The target is a DUF3617 family protein from Alphaproteobacteria.

Target sequence: MTVLGTITRTLGVVATLSAMALLPVLPSYAANEDIFLQCDGEVHSRLLAFTDGQLETEESGPADRRLHIQIRNTKRAVVMDHPSGEVLFGASQCKLSKLKVACEVDDGDKSRQMFISRTSGNAMFEGYSQTSGEKSTLVVESYACIKEDREPLF

Starting binder sequence: FIEQLVKNLKKILKKAKVSEKKIKEEEKELDALLAKYEEKAKKSDGDGFDIAWSFAMESLDAFEDFFNNL

Every structure and outcome here is a computed prediction, not a laboratory measurement.

## Variant 1

Q: How does Q4N+L60K, in binder helices 1 and 3, compare with the start?

A: It scores about level, so the start remains the working design. N4 adds hydrogen bonds to target E104 and Q113. K60 trades leucine's contacts with target R46, L48 and V140 for L47, T57 and a salt bridge to E59. Gains and losses may cancel.

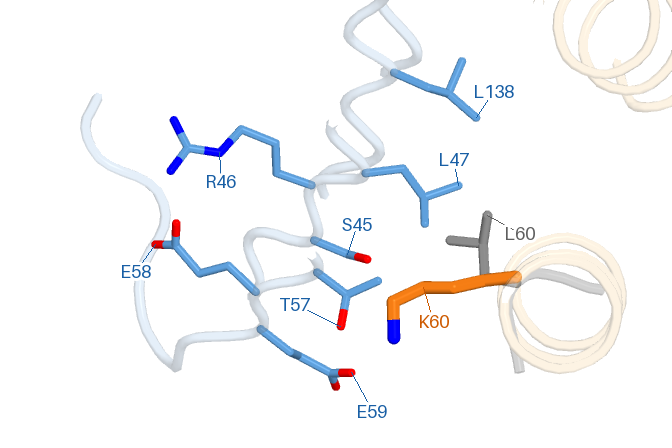
L60K (old side chain gray, new orange) with target residues in blue, including R46, L47, T57 and E59. In every panel, a dashed line is a polar contact in that particular model; only those that persist from model to model count as bonds in the text.

## Variant 2

Q: What does K15M do in helix 1?

A: The variant is expected to be a stronger binder and becomes the working design. Lysine hydrogen-bonds to target Q130 and S136. Methionine gives up those bonds but keeps touching F50 and Q130 and lies along G133 through S136. This patch seems to suit a flexible, nonpolar side chain.

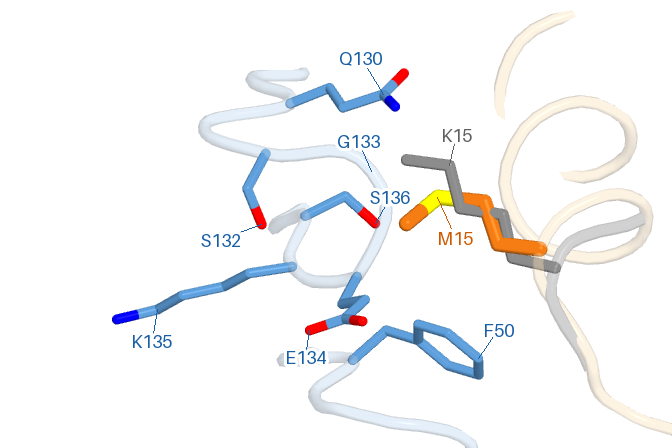
K15M with target F50, Q130 and S132 through S136.

## Variant 3

Q: How does A52I, in helix 3, fare?

A: It makes little difference and is set aside. Alanine touches target F115, and the larger isoleucine also reaches M124, but that extra hydrophobic contact brings no clear benefit here.

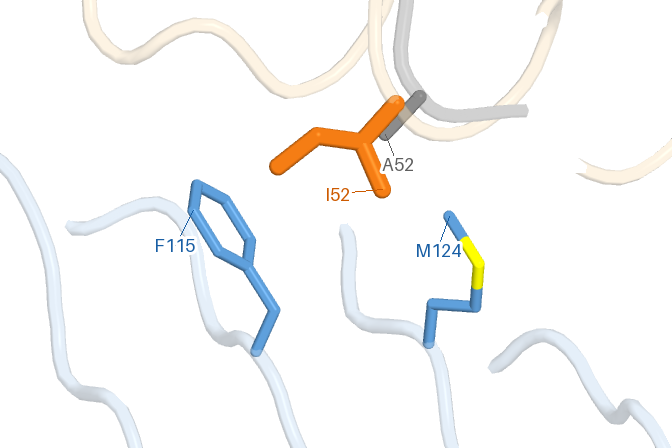
A52I with target F115 and M124.

## Variant 4

Q: What follows from F1L+L9I, at the binder's N-terminus and in helix 1?

A: The result is a tie, and neither replacement is kept. L1 retains the backbone hydrogen bond to target Q113 and the contact with M124, but loses F115 and E126. Binder position 9 only grazes the target with either side chain.

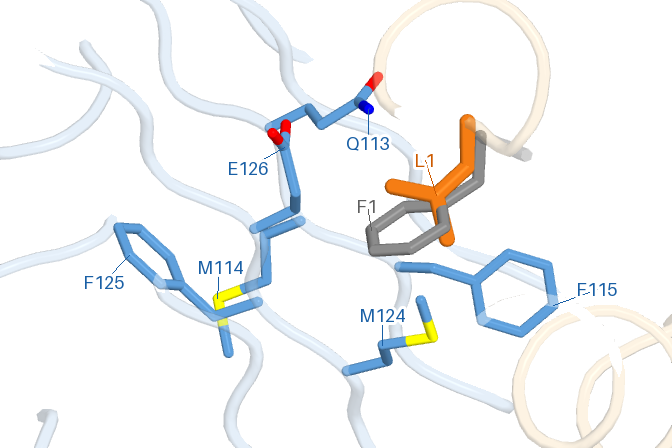
F1L with target Q113, F115, M124 and E126.

## Variant 5

Q: What happens with M15Q in helix 1?

A: It scores below the working design. Glutamine still meets target F50 and hydrogen-bonds to S136, but loses Q130 and G133 through K135. Although similar in length, the polar amide apparently cannot replace methionine's broad contact.

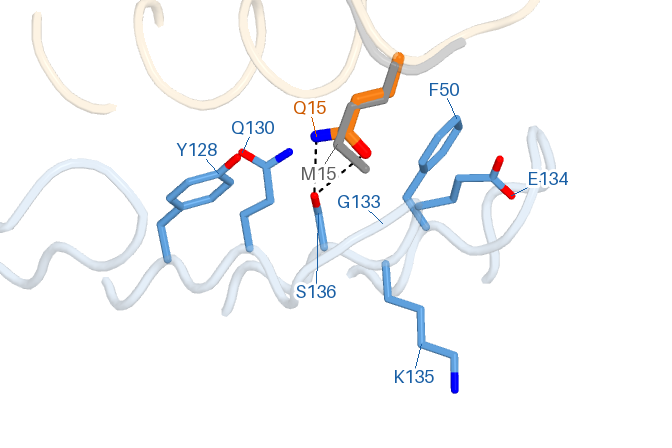
M15Q with target F50, Q130 and G133 through S136.

## Variant 6

Q: How does M15Q+G46K, which includes a binder loop replacement, compare?

A: The calculation disfavors it. Q15 contacts target F50, G133 and S136, a smaller patch than methionine covers. Binder position 46 merely brushes target L99 before and after, so glutamine is the likelier cause.

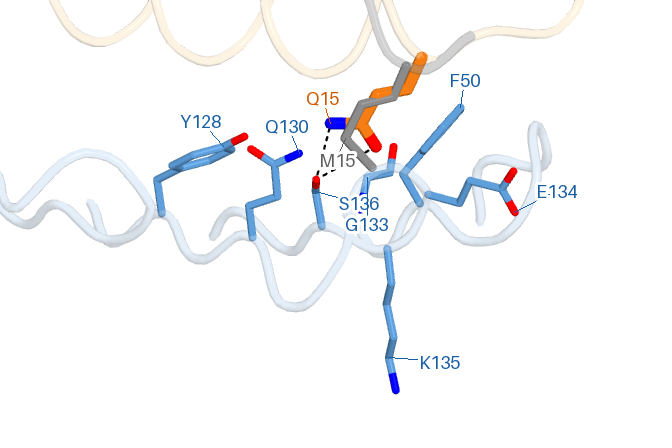
M15Q with target F50, G133 and S136.

## Variant 7

Q: What is the effect of I12M in helix 1?

A: A weaker binder is expected, so I12 stays. Methionine keeps target Y128 and gains L48 and L138, but leaves F50. Both side chains are hydrophobic, which suggests that isoleucine's branched shape fits better against the two aromatic rings.

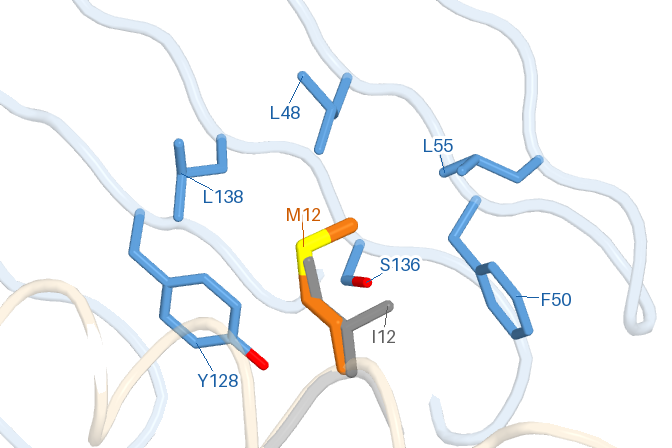
I12M with target L48, F50, Y128 and L138.

## Variant 8

Q: Where does Q4R+M15Q, both in helix 1, stand?

A: It scores below the working design. R4 keeps glutamine's contact with target Q113 and adds salt bridges to E104 and D106, while Q15 again loses target Q130, E134 and K135. The new charge pairs apparently do not make up for removing methionine.

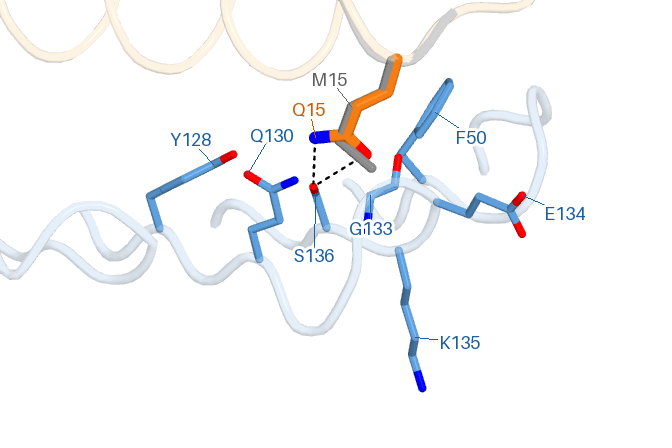
M15Q with target F50, Q130, E134 and K135.

## Variant 9

Q: What comes of M15I+F49I, in helices 1 and 3?

A: The pair is strongly disfavored. Of methionine's target partners, the shorter I15 keeps only F50. I49 holds target N122, A123 and M124 and adds F115 and S117. The lost contacts point toward binder position 15, though neither replacement is tested alone.

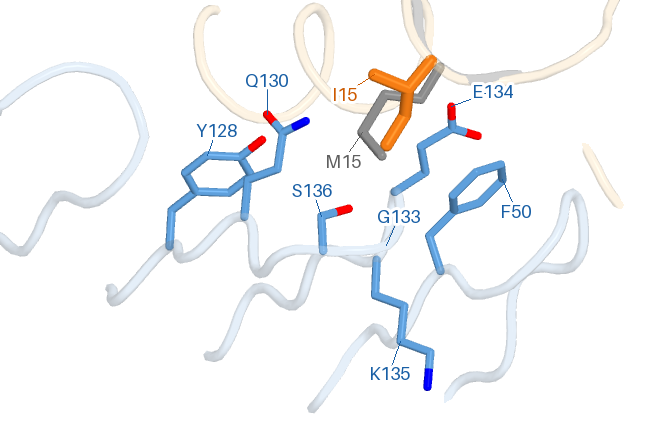
M15I with target F50, Q130 and G133 through S136.

## Variant 10

Q: How does F1L+K11Q, at the N-terminus and in helix 1, perform?

A: It scores about the same and is not adopted. L1 loses target F115, E126 and the hydrogen bond to Q113. Q11 stays against target Y128 but lacks lysine's salt bridge to D106 and hydrogen bond to the G108 backbone. These links appear dispensable here.

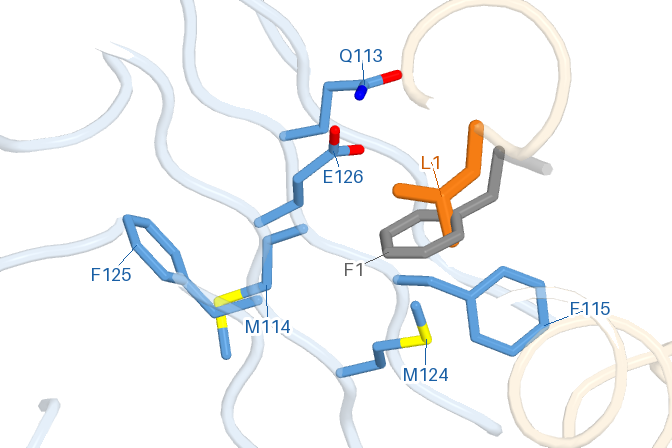
F1L with target Q113, F115, M124 and E126.

## Variant 11

Q: What about D47N+F63L, in the loop before helix 3 and the helix itself?

A: The calculation has no clear preference, and the working design stands. N47 loses aspartate's hydrogen bonds to target S117 and T119. F63 rests against target L48 and L55, whereas L63 only skims L48 and F50. The contacts do not explain why these losses are tolerated.

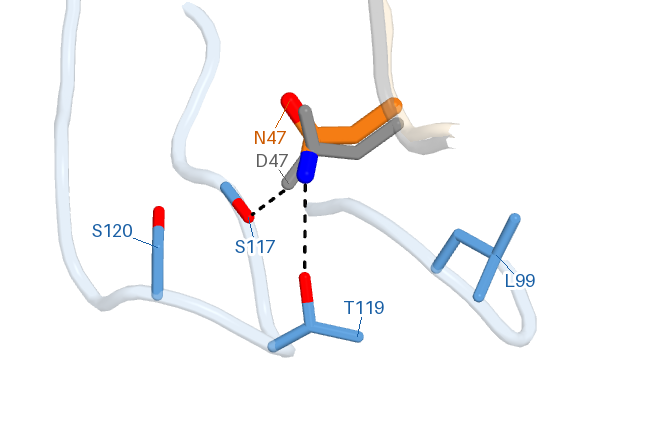
D47N with target L99, S117, T119 and S120.

## Variant 12

Q: What does Q4D+M15P do in helix 1?

A: This variant is expected to be a much weaker binder. D4 puts a negative charge near target E104, and P15 keeps no lasting target contact. Proline also lacks the backbone NH that helices use for hydrogen bonding. Repulsion, lost packing and helix strain could all contribute.

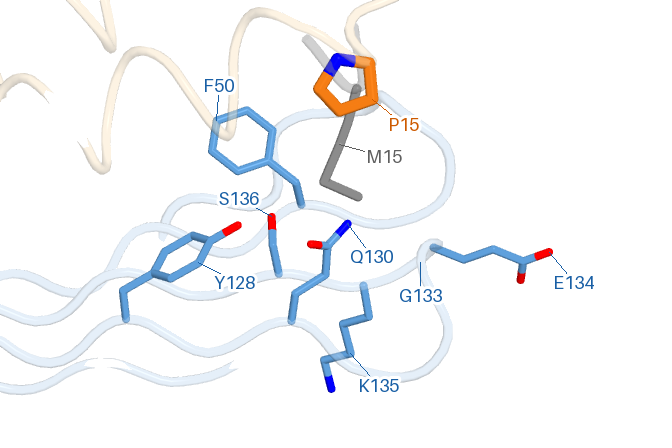
M15P with target F50, Y128, Q130 and S136.

## Variant 13

Q: How does Q4K+D47S, in helix 1 and the loop before helix 3, fare?

A: It roughly matches the working design and is not kept. K4 adds salt bridges to target E104 and D106. S47 preserves the hydrogen bond to target S117 but loses the one to T119. The effects may offset each other, or both may be small.

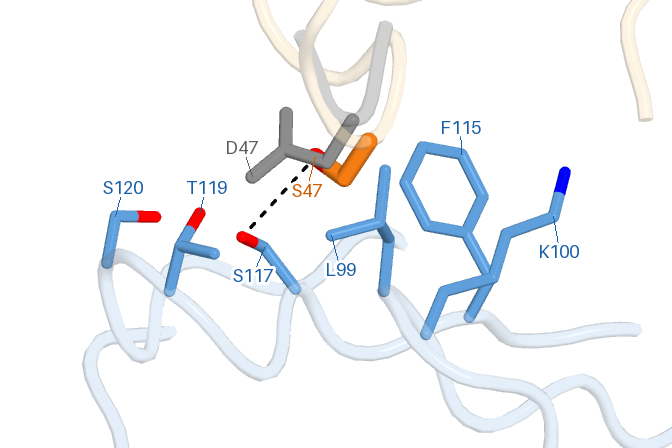
D47S with target L99, S117 and T119.

## Variant 14

Q: What results from L9I+F49S, in helices 1 and 3?

A: The calculation disfavors it. The small S49 touches target F115 but gives up phenylalanine's contacts with N122, A123 and M124. I9 remains marginal to the interface and is tolerated in variant 4, so the missing ring is the likelier cause.

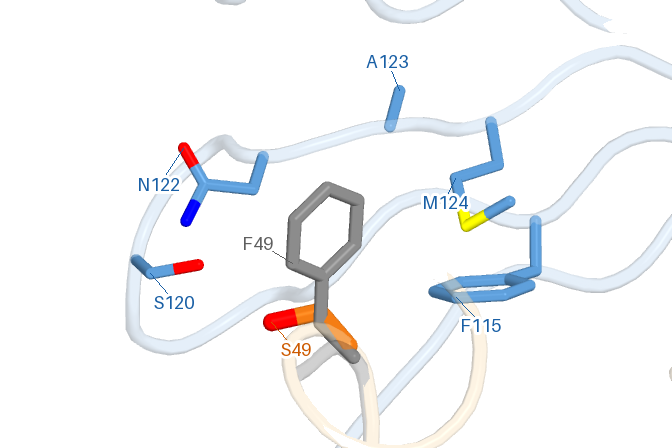
F49S with target F115, N122, A123 and M124.

## Variant 15

Q: How does Q4R+F49Y, in helices 1 and 3, compare?

A: It scores above the working design, and both replacements carry forward. R4 adds salt bridges to target E104 and D106. Y49 keeps the ring's contacts with target N122, A123 and M124, adds F115, and hydrogen-bonds to the A123 backbone, plausibly through its hydroxyl. Either replacement, or both, may be responsible.

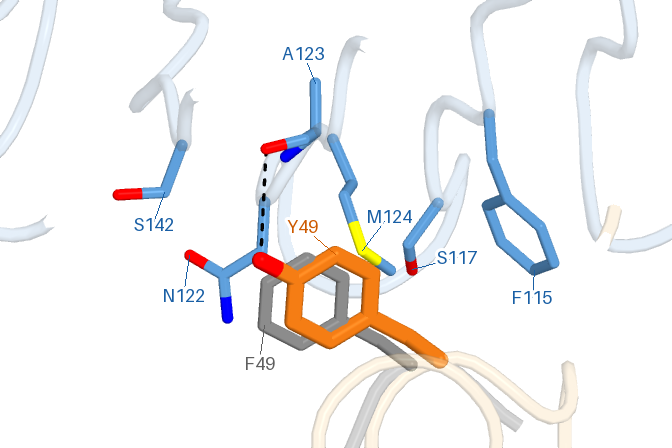
F49Y with target F115, N122, A123 and M124.

## Variant 16

Q: What happens with A52I+F55Y, both in helix 3?

A: The calculation favors it, making it the working design. A52 only grazes target M124, whereas I52 settles against both M124 and F115. Binder position 55 has no stable target contact either way. Since A52I alone is neutral in variant 3, the gain may depend on Y55 or the replacements adopted since; the contacts cannot decide.

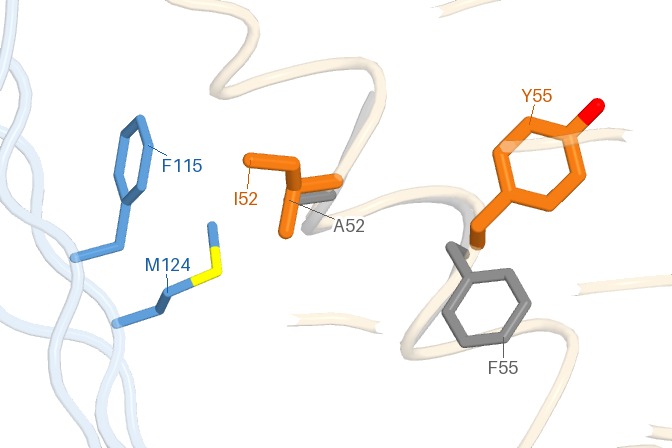
A52I+F55Y with target F115 and M124.

## Variant 17

Q: What does D47Y do in the loop before helix 3?

A: It is expected to give a weaker binder, so D47 stays. Tyrosine loses target L99 and the hydrogen bonds to S117 and T119, and binder Y49 loses its bond to target A123. Variant 11 tolerates losing aspartate's bonds, so tyrosine's bulk may be the problem.

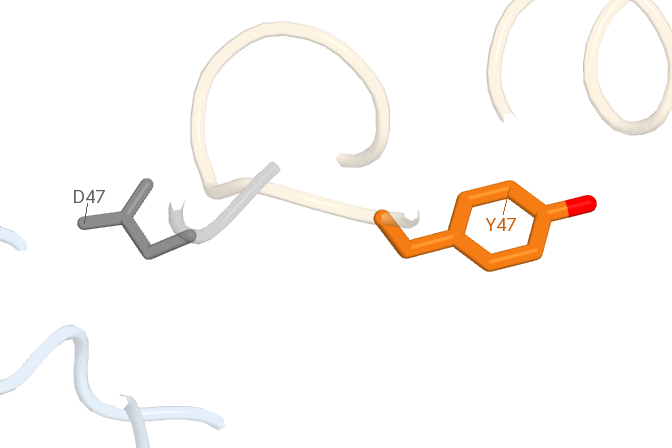
D47Y, with the old binder overlaid on the new pose and no target residue near enough to draw.

## Variant 18

Q: How does W53Y, in helix 3, perform?

A: It comes out about even and is not adopted. Tryptophan touches target H44, M124, V140 and S142, while tyrosine keeps only M124. Binder Y49 also loses its bond to target A123. The contacts leave the tie unexplained.

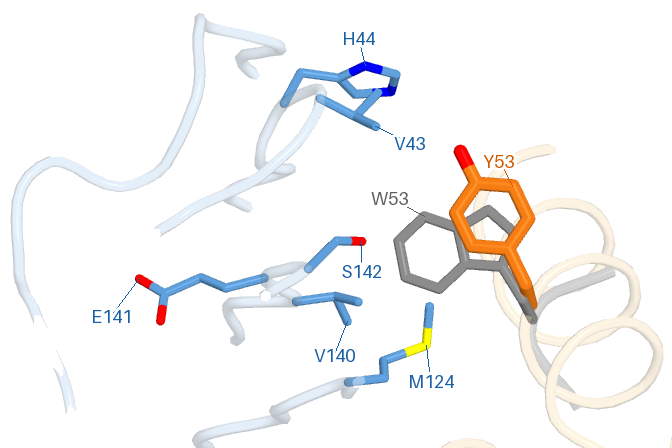
W53Y with target H44, M124, V140 and S142.

## The final design

The best design carries Q4R+K15M+F49Y+A52I+F55Y. It scores far above the start, and its interface is predicted with confidence.

Final sequence: FIERLVKNLKKILKMAKVSEKKIKEEEKELDALLAKYEEKAKKSDGDGYDIIWSYAMESLDAFEDFFNNL

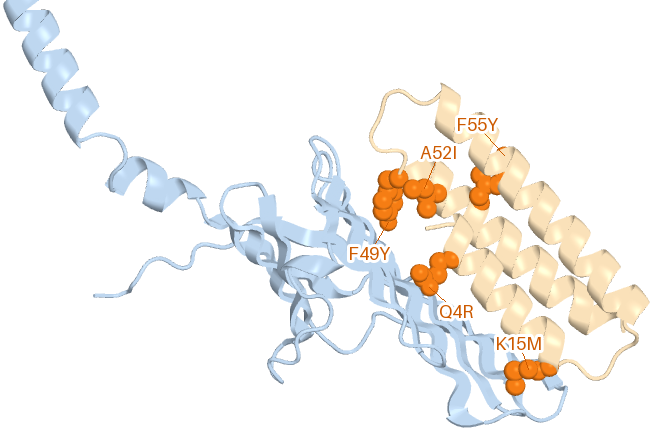
The final complex, with the target pale blue, the binder pale orange and side chains that differ from the start as orange spheres.

## What this target wants

In binder helix 1, the predictions favor methionine at 15, against target F50 and G133 through S136, and isoleucine at 12, against target F50 and Y128. Arginine at 4 complements target E104 and D106, though its separate benefit is unproven.

In helix 3, they favor an aromatic residue at 49 and isoleucine at 52, over target F115 and M124, with Y49 and I52 each improving the design only within a pair. Binder L60, F63 and F67 cover the hydrophobic patch around target L48, F50 and L55, while binder D61 and E64, never varied, pair with target R46.

The predictions argue against glutamine at binder position 15, methionine at 12 and tyrosine at 47, where small polar residues are tolerated. On evidence from paired replacements, they also disfavor isoleucine or proline at 15, aspartate at 4, and removing the ring at 49.